# Side-chain swaps in a minibinder against ChaB

The target is the cation transport regulator ChaB from Cyanobacteriota.

Target sequence: MTDVRHRIQEKATMLTLENLPQDVKESLPQEAQRMYLAAYNSFLENSKDEQAAARVAWQTIEMNEHYTRGEDGKWHRRKPEEDGGAGDKALGVAPQS

Starting binder sequence: SPELELSKRIIALKTNAIIILIKKIKKALKKGLTEKQVKKILKKTIKKFVKKHAGDLSKDNKAEVSETAFQAGVVIFRYWKARQ

Co-folded model of the target and the binder:
């Protein structure tokens, strides 16, 4: 039996966009999912430690100043100018049944 | 599809860039370089990498590769520095 398959097995141990953890898929926009994936796979190749690779990948997102976590727990790209009209956010809302 | 092929290429460029940065980070840790010195090395290395391997990409796609690689590199440096 030849060793041709060892290169394929190395690729199979890396994440893909399709097999990202569900919490990553549900909480990150696609741009951040690509960032997560690249950081995870590059670090995993060196460390062989899946928990450390996940930690590094999440920290890469959390350190990125262009992303912030919303009230629903989902990350989104920060808007350049969102706080210009603070008074308008105090609008009252009539209750509904 | 062309969008899928581009996405795969961008992910591969990011991953390969970070693998190169890891080699630089290991050397920097052995030398005891500061984080400021490491950031300069990462920026220089990423500029060379993008010029060599991603020169045909749009400005936005080059920035995406560069941003991911730099941020991952800083995180990896800090991660390993804390474990010395």
């Amino acid at each position: 039996m030849t060793d041709v398959r060892h290169r394929i097995q190395e690729k199979a141990t890396m994440l893909t966009l399709e097999n990202l953890p569900q919490d990553v898929k549900e909480s990150l926009p696609q741009e951040a999912q690509r960032m997560y994936l690249a950081a995870y796979n590059s670090f995993l190749e060196n460390s062989k430690d899946e928990q450390a690779a996940a930690r590094v990948a999440w920290q890469t997102i959390e350190m990125n100043e262009h992303y912030t976590r919303g009230e629903d727990g989902k990350w989104h790209r920060r808007k350049p100018e969102e706080d210009g009209g603070a008074g308008d956010k105090a609008l009252g809302v009539a209750p509904q049944s | 599809s062309p969008e899928l092929e581009l996405s795969k290429r961008i992910i591969a460029l990011k991953t390969n860039a970070i693998i190169i940065l890891i080699k630089k980070i290991k050397k920097a840790l052995k030398k005891g370089l500061t984080e400021k010195q490491v950031k300069k090395i990462l920026k220089k290395t990423i500029k060379k990498f993008v010029k060599k391997h991603a020169g045909d990409l749009s400005k936005d796609n080059k920035a995406e590769v560069s941003e991911t690689a730099f941020q991952a590199g800083v995180v990896i440096f800090r991660y390993w520095k804390a474990r010395q």

All structures and binding effects here are computed predictions, untested by experiment.

1. The first candidate is I19D, in binder helix 1, where isoleucine lies against the target's Ser42 and Glu45. Relative to the start, it strengthens the predicted association and is carried forward. Asp19 hydrogen-bonds to Ser42, as does the backbone of binder Thr15, and binder Glu67 gains contact with target Met35. Satisfying the serine hydroxyl probably outweighs placing a carboxylate near Glu45.

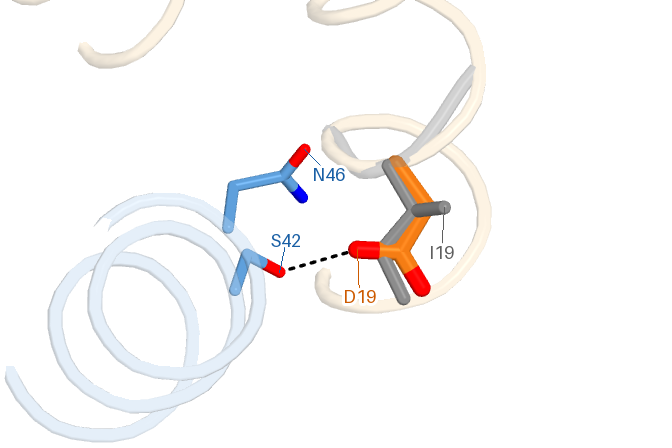
I19D near target Ser42 and Asn46, with the old side chain gray, the new one orange and target residues blue. Here and below, any dashes link polar atoms that lie close in one sampled model; only those that persist from model to model count as bonds in the text.

2. E67K reverses a charge in helix 3. The glutamate forms a salt bridge with target Arg77, hydrogen-bonds to Asn64 and touches Met35, with Glu31 nearby. The computed verdict is severely detrimental. No reliable binding pose emerges, so I can only infer that facing Arg77 with a positive charge costs more than any attraction to Glu31 repays.

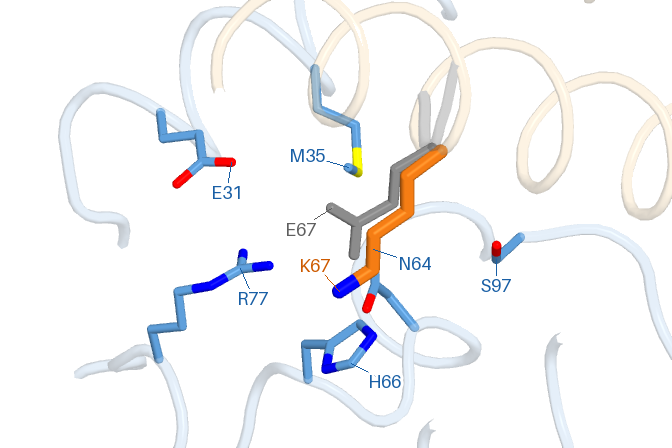
E67K overlaid on the earlier pose, near target Glu31, Met35, Asn64 and Arg77.

3. A72S+Y79N changes two helix 3 residues: Ala72 grazes target Ala39 and Thr60, while Tyr79 rests on target Phe43, Ala52 and Val56. What the pair does, basically, is sharply reduce predicted binding. The binder cannot be placed with confidence. Small polar groups may suit this largely hydrophobic surface poorly, though neither swap can be blamed alone.

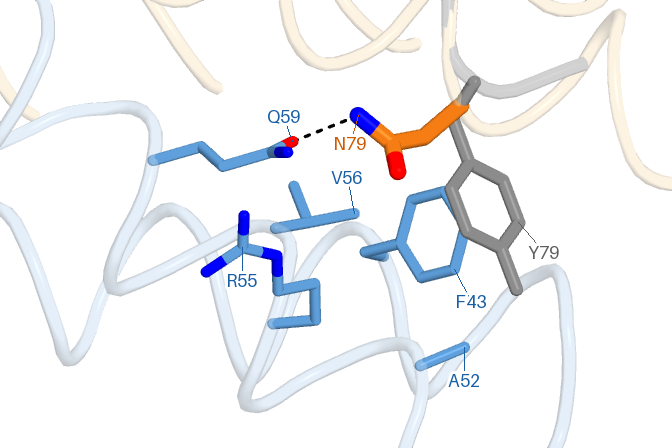
Y79N beside target Phe43, Ala52 and Val56.

4. A72V+W80L enlarges that same alanine and shrinks binder Trp80, which touches target Phe43. The outcome is a strongly destabilized complex in the model. Val72 presses against target Ala39 and Thr60, and Leu80 still reaches Phe43, but binder Glu67 loses its salt bridge and binder Lys26 its hydrogen bond to target Asn46. The branched valine may be wedging the surfaces apart, though it is not tested alone.

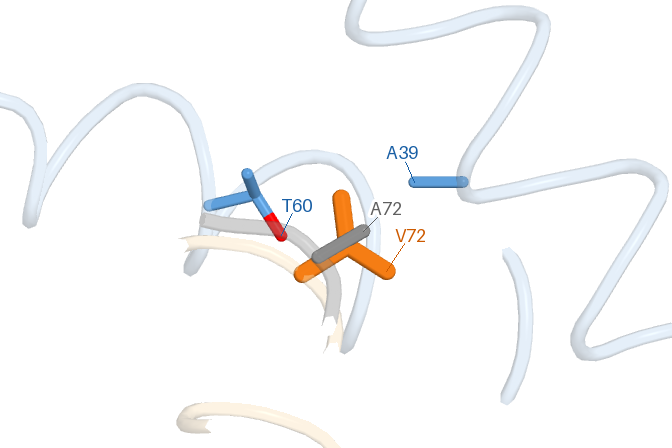
A72V with target Ala39 and Thr60.

5. Q71M replaces a helix 3 glutamine that leans on target Asn64. Relative to the best design so far, it leaves the predicted association essentially unaltered and is set aside. Methionine keeps that contact and adds target Met63 and Leu91. These are reasonable partners for a flexible nonpolar chain, yet they bring no clear gain.

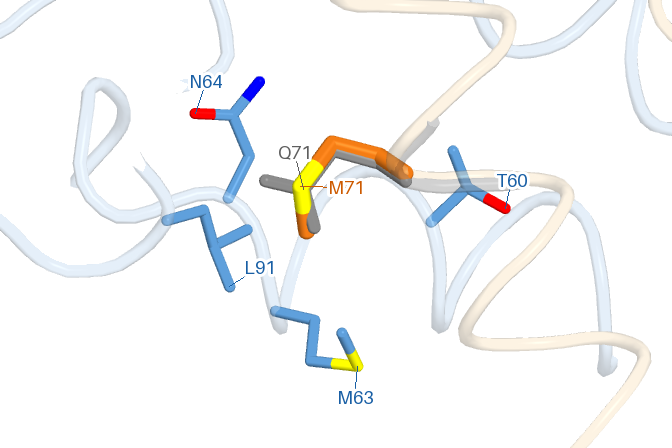
Q71M among target Thr60, Met63, Asn64 and Leu91.

6. I11V+Q71M repeats that swap and trims a helix 1 isoleucine touching target Leu17, Arg34 and Leu37. The predicted verdict is beneficial, and both swaps are kept. Val11 gives up Leu17, Met71 meets target Met63 and Asn64, and binder Ser7 gains a hydrogen bond to Arg34. Since Q71M alone is neutral, the valine seems to matter, by itself or in combination, perhaps by letting helix 1 settle closer.

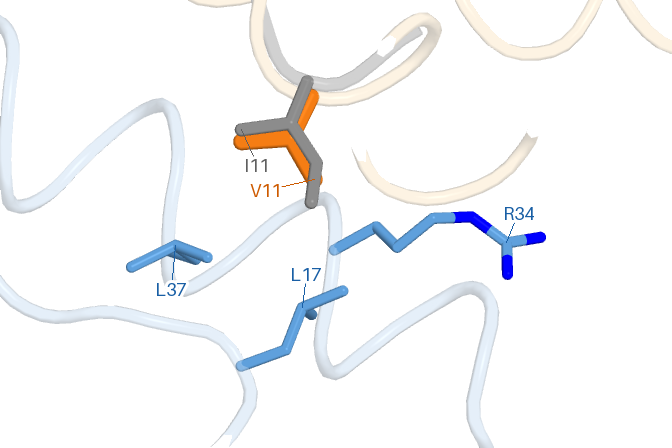
I11V beside target Leu17, Arg34 and Leu37.

7. K14A removes a helix 1 lysine that lies against target Arg34 and Ala38. Basically, it boosts predicted binding, and this candidate becomes the best design so far. Ala14 only brushes Ala38, while binder Ala72 settles onto target Ala39. The likely benefit is relief of repulsion between lysine and arginine: a contact can cost more than it gives.

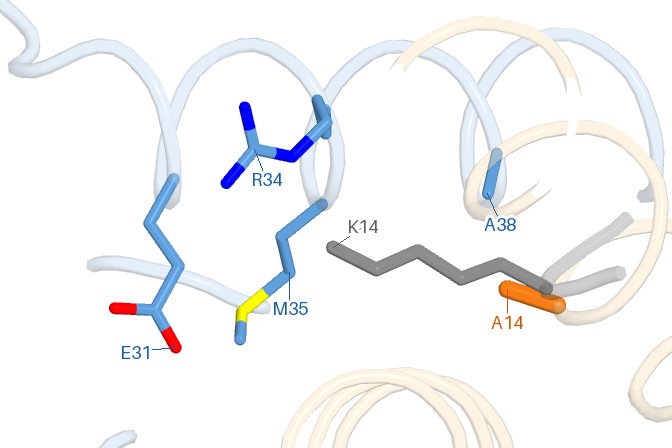
K14A near target Glu31, Arg34, Met35 and Ala38.

8. S7Q+R78Y replaces the helix 1 serine bonded to target Arg34 and a helix 3 arginine resting on target Met63. The outcome is a complex of about the same predicted stability, and neither swap is kept. Gln7 touches Arg34 without the hydrogen bond, and Tyr78 takes over the Met63 contact. New nonpolar contacts elsewhere may offset what is lost.

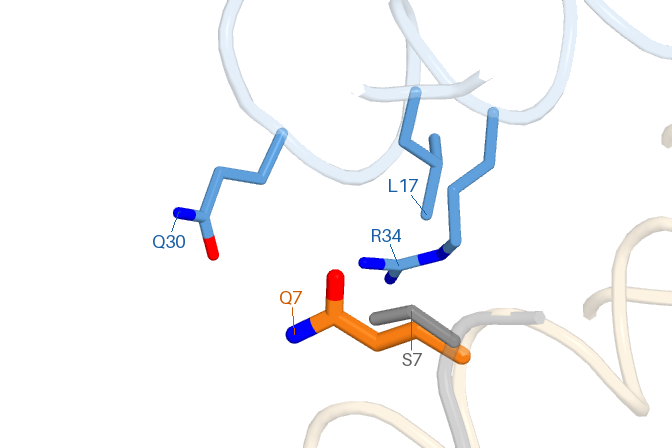
S7Q near target Leu17, Gln30 and Arg34.

9. K43R alters a helix 2 lysine that just reaches target Leu91. Against the best design so far, the modeled association hardly moves, so lysine stays. The arginine finds no lasting partner, which fits a conservative swap at the margin of the interface.

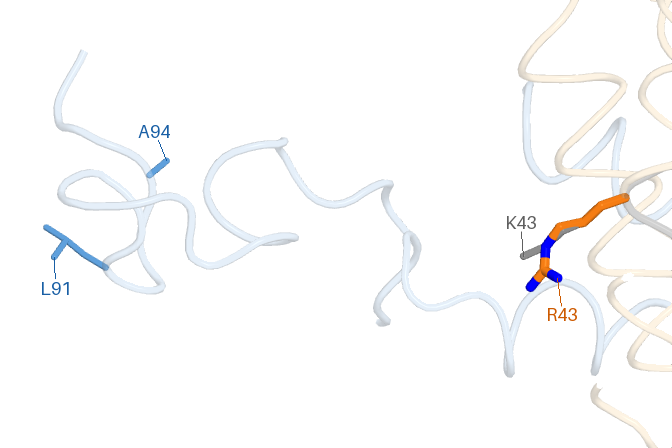
K43R with target Leu91 and Ala94.

10. W80L now comes alone, replacing a tryptophan that spans target Phe43 and Asn46. The computed verdict is inconsequential, and tryptophan stays. Leucine retains Phe43, which binder Ile22 now also touches, so a smaller hydrophobe appears sufficient. This points toward A72V as the trouble in candidate 4, although the surrounding design has since changed.

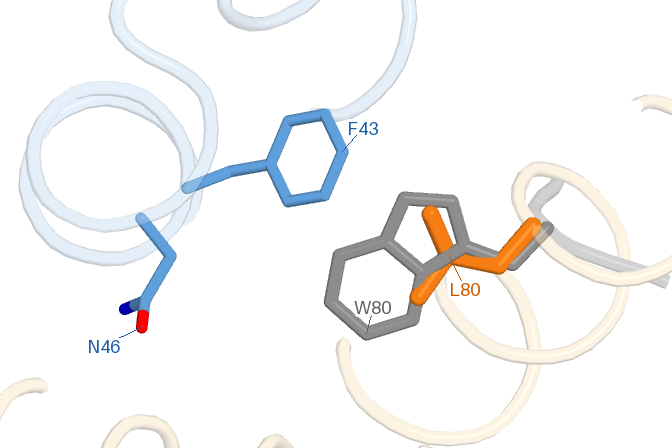
W80L beside target Phe43 and Asn46.

11. K39Q+Y79Q changes a helix 2 lysine with no regular target partner and the tyrosine lying on target Phe43 and Val56. In effect, the pair leaves predicted binding as it was and is dropped. Gln39 stays unengaged, while Gln79 keeps Val56 and hydrogen-bonds to target Gln59. The ring thus looks dispensable, perhaps because glutamine reaches partners that the shorter asparagine of candidate 3 cannot.

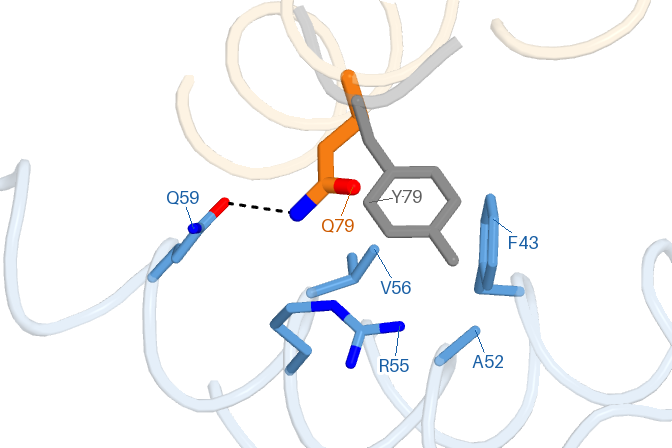
Y79Q with target Phe43, Val56 and Gln59.

12. I18K+E67K replaces a helix 1 isoleucine seated on target Ala38 and Ser42, along with the glutamate paired with target Arg77. The predicted outcome is a greatly destabilized complex. Lys18 forms a salt bridge with target Glu45, but Lys67 makes only glancing contacts, and binder Asp19 loses its bond to Ser42. Given candidate 2, the charge reversal probably suffices to explain this.

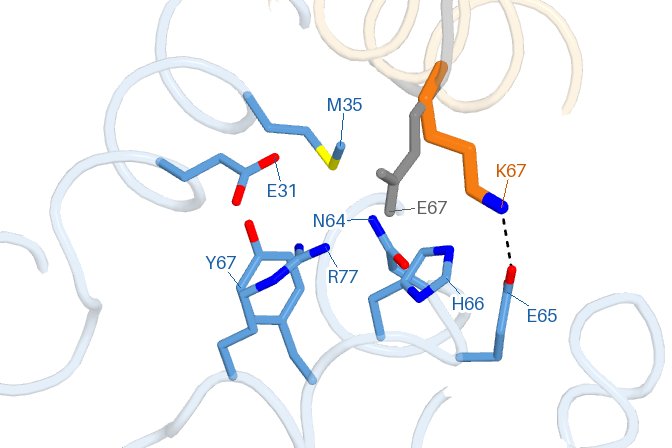
E67K among target Met35, Asn64, His66 and Arg77.

13. S7A+E64D alters two partners of target Arg34: the hydrogen-bonding serine and a salt-bridging helix 3 glutamate. Relative to the best design so far, the computed association is much the same, and the pair is not adopted. Ala7 cannot make the side-chain hydrogen bond, but Asp64 preserves the bridge, and binder Lys8 pairs with target Glu18. The serine's bond seems expendable in this setting.

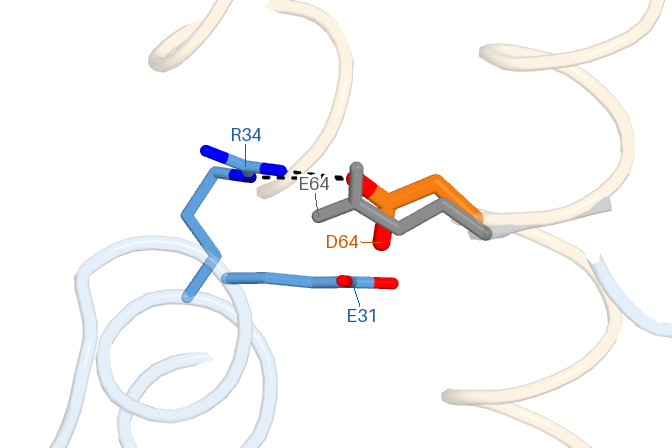
E64D beside target Glu31 and Arg34.

14. K8Y+W80F swaps a helix 1 lysine skimming target Leu17 and Glu18, plus the tryptophan on target Phe43 and Asn46. The predicted verdict is neutral, so neither is retained. Tyr8 hydrogen-bonds to Glu18 and the Leu17 backbone, while Phe80 holds only Phe43. The new bonds may do little more than replace bonds to water.

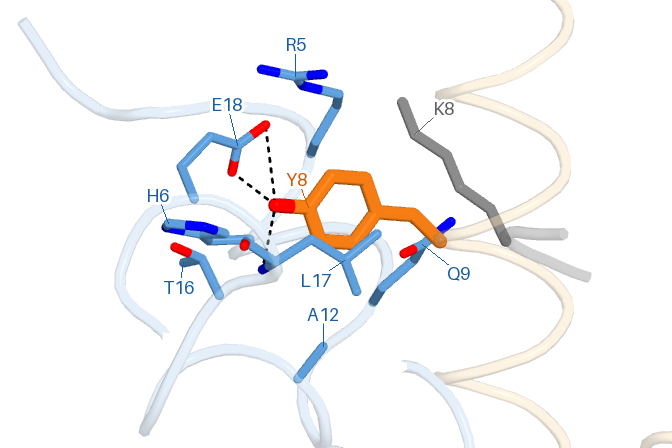
K8Y near target Thr16, Leu17 and Glu18.

15. E67D shortens the glutamate that engages target Met35, Asn64 and Arg77. What this does, basically, is leave modeled binding where it was, and glutamate stays. Asp67 loses those contacts and merely grazes target His66. The salt bridge itself therefore looks optional, and lysine's penalty more likely comes from putting positive charge near Arg77.

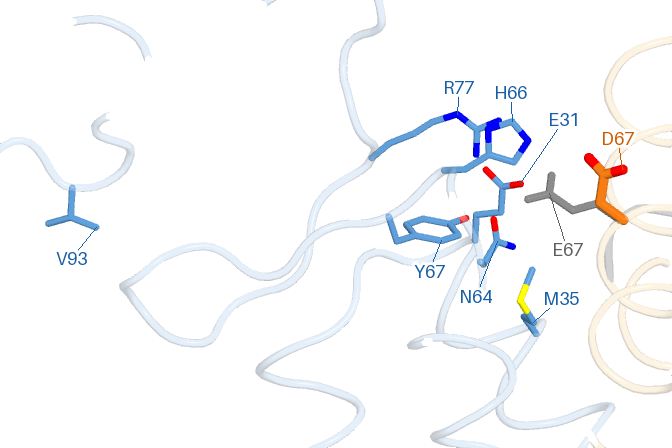
E67D with target Met35, Asn64, His66 and Arg77.

16. K39F puts an aromatic ring in helix 2, where the lysine has no persistent target contact. The outcome is an essentially unchanged complex in the prediction, and the swap is left out. Like glutamine before it, phenylalanine finds no partner, presumably because this position lies outside the interface.

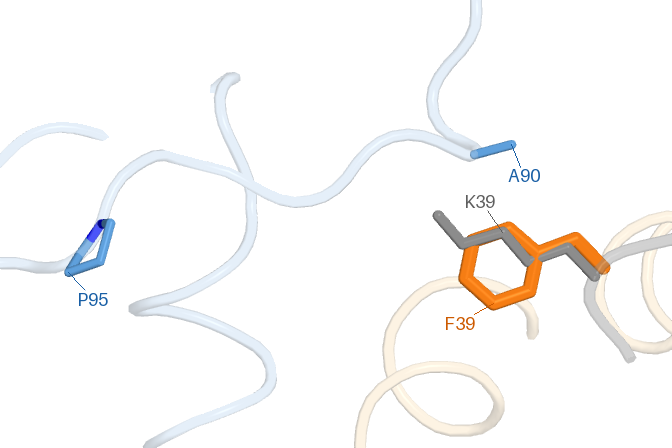
K39F with target Ala90 and Pro95.

17. I18M+D60Y changes the isoleucine on target Ala38 and Ser42 and an unengaged helix 3 aspartate. Predicted association roughly matches that of the best design so far, which stands. Tyr60 hydrogen-bonds to target Glu31, but Met18 touches only Ser42, and binder Thr15 and Asp19 lose their bonds to that serine. Gains and losses plausibly cancel.

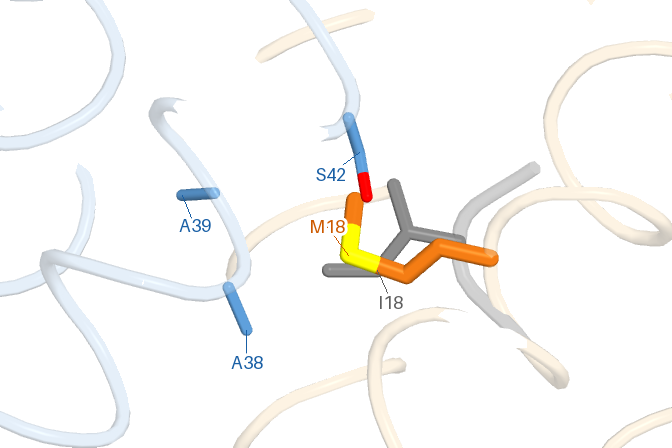
I18M beside target Ala38, Ala39 and Ser42.

18. T15S+A63Y replaces the helix 1 threonine that touches and bonds to target Ser42, and a helix 3 alanine lacking a steady partner. The computed verdict is inconsequential, and both are passed over. Ser15 contacts target Ala38 instead, and Tyr63 reaches target Ala94, apparently an even trade.

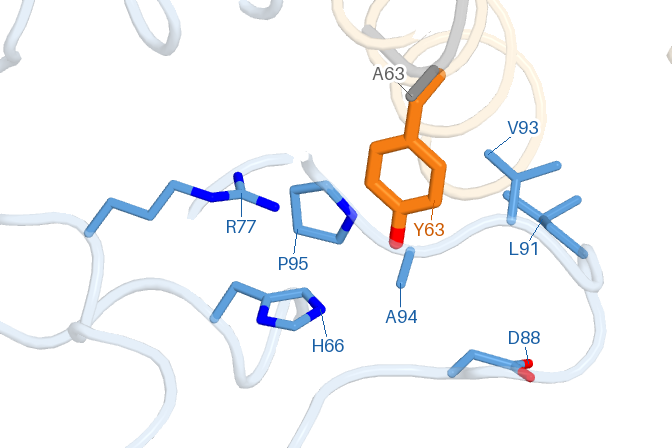
A63Y near target Leu91, Val93 and Ala94.

19. F70W enlarges a helix 3 phenylalanine that makes no sustained target contact. Basically, predicted binding stays as it was, and the swap is not taken. Tryptophan is equally unengaged, so its extra surface probably goes unused.

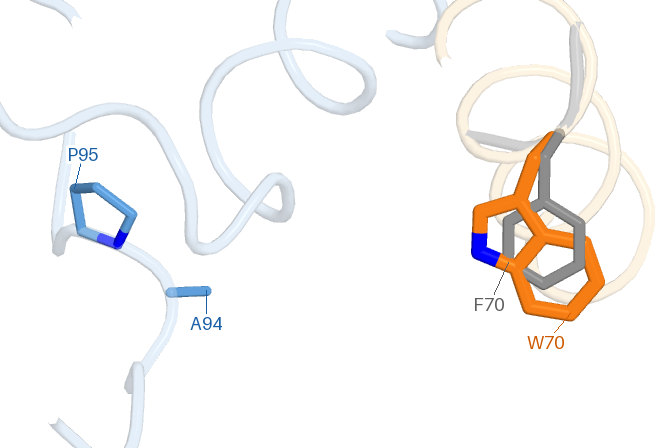
F70W with target Ala94 and Pro95.

The best design overall is candidate 7, carrying I11V+K14A+I19D+Q71M. It is predicted to bind far better than the start, with a confidently modeled interface.

Final binder sequence: SPELELSKRIVALATNAIDILIKKIKKALKKGLTEKQVKKILKKTIKKFVKKHAGDLSKDNKAEVSETAFMAGVVIFRYWKARQ

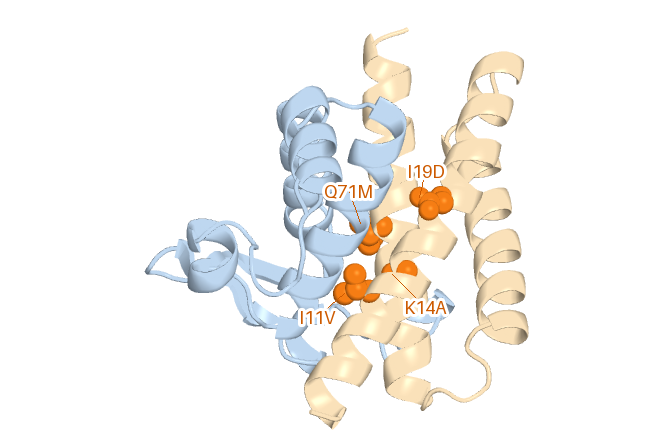
The final complex, with the target pale blue, the binder pale orange and side chains that differ from the start as orange spheres.

The predictions favor a binder that engages ChaB mainly through helices 1 and 3. On helix 1, they prefer aspartate at 19 to bond with target Ser42, and a small neutral residue over lysine at 14, beside target Arg34. Valine at 11 is favored in the company of methionine at 71, which lies against target Met63.

On helix 3, the favored designs have acidic residues at 64 and 67, near target Arg34 and Arg77 respectively, and either glutamate or aspartate serves. Binder Val75, Ile76, Tyr79 and Trp80 cover the hydrophobic patch around target Phe43 and Val56. Position 80 also accepts leucine or phenylalanine, and 79 accepts glutamine.

The clearest thing to avoid is positive charge at binder position 67. Alanine is the safest choice at 72, since both candidates that enlarge it fare much worse in the predictions, although each carries a second swap. Extra bulk at peripheral positions such as 39, 63 and 70 brings no predicted advantage.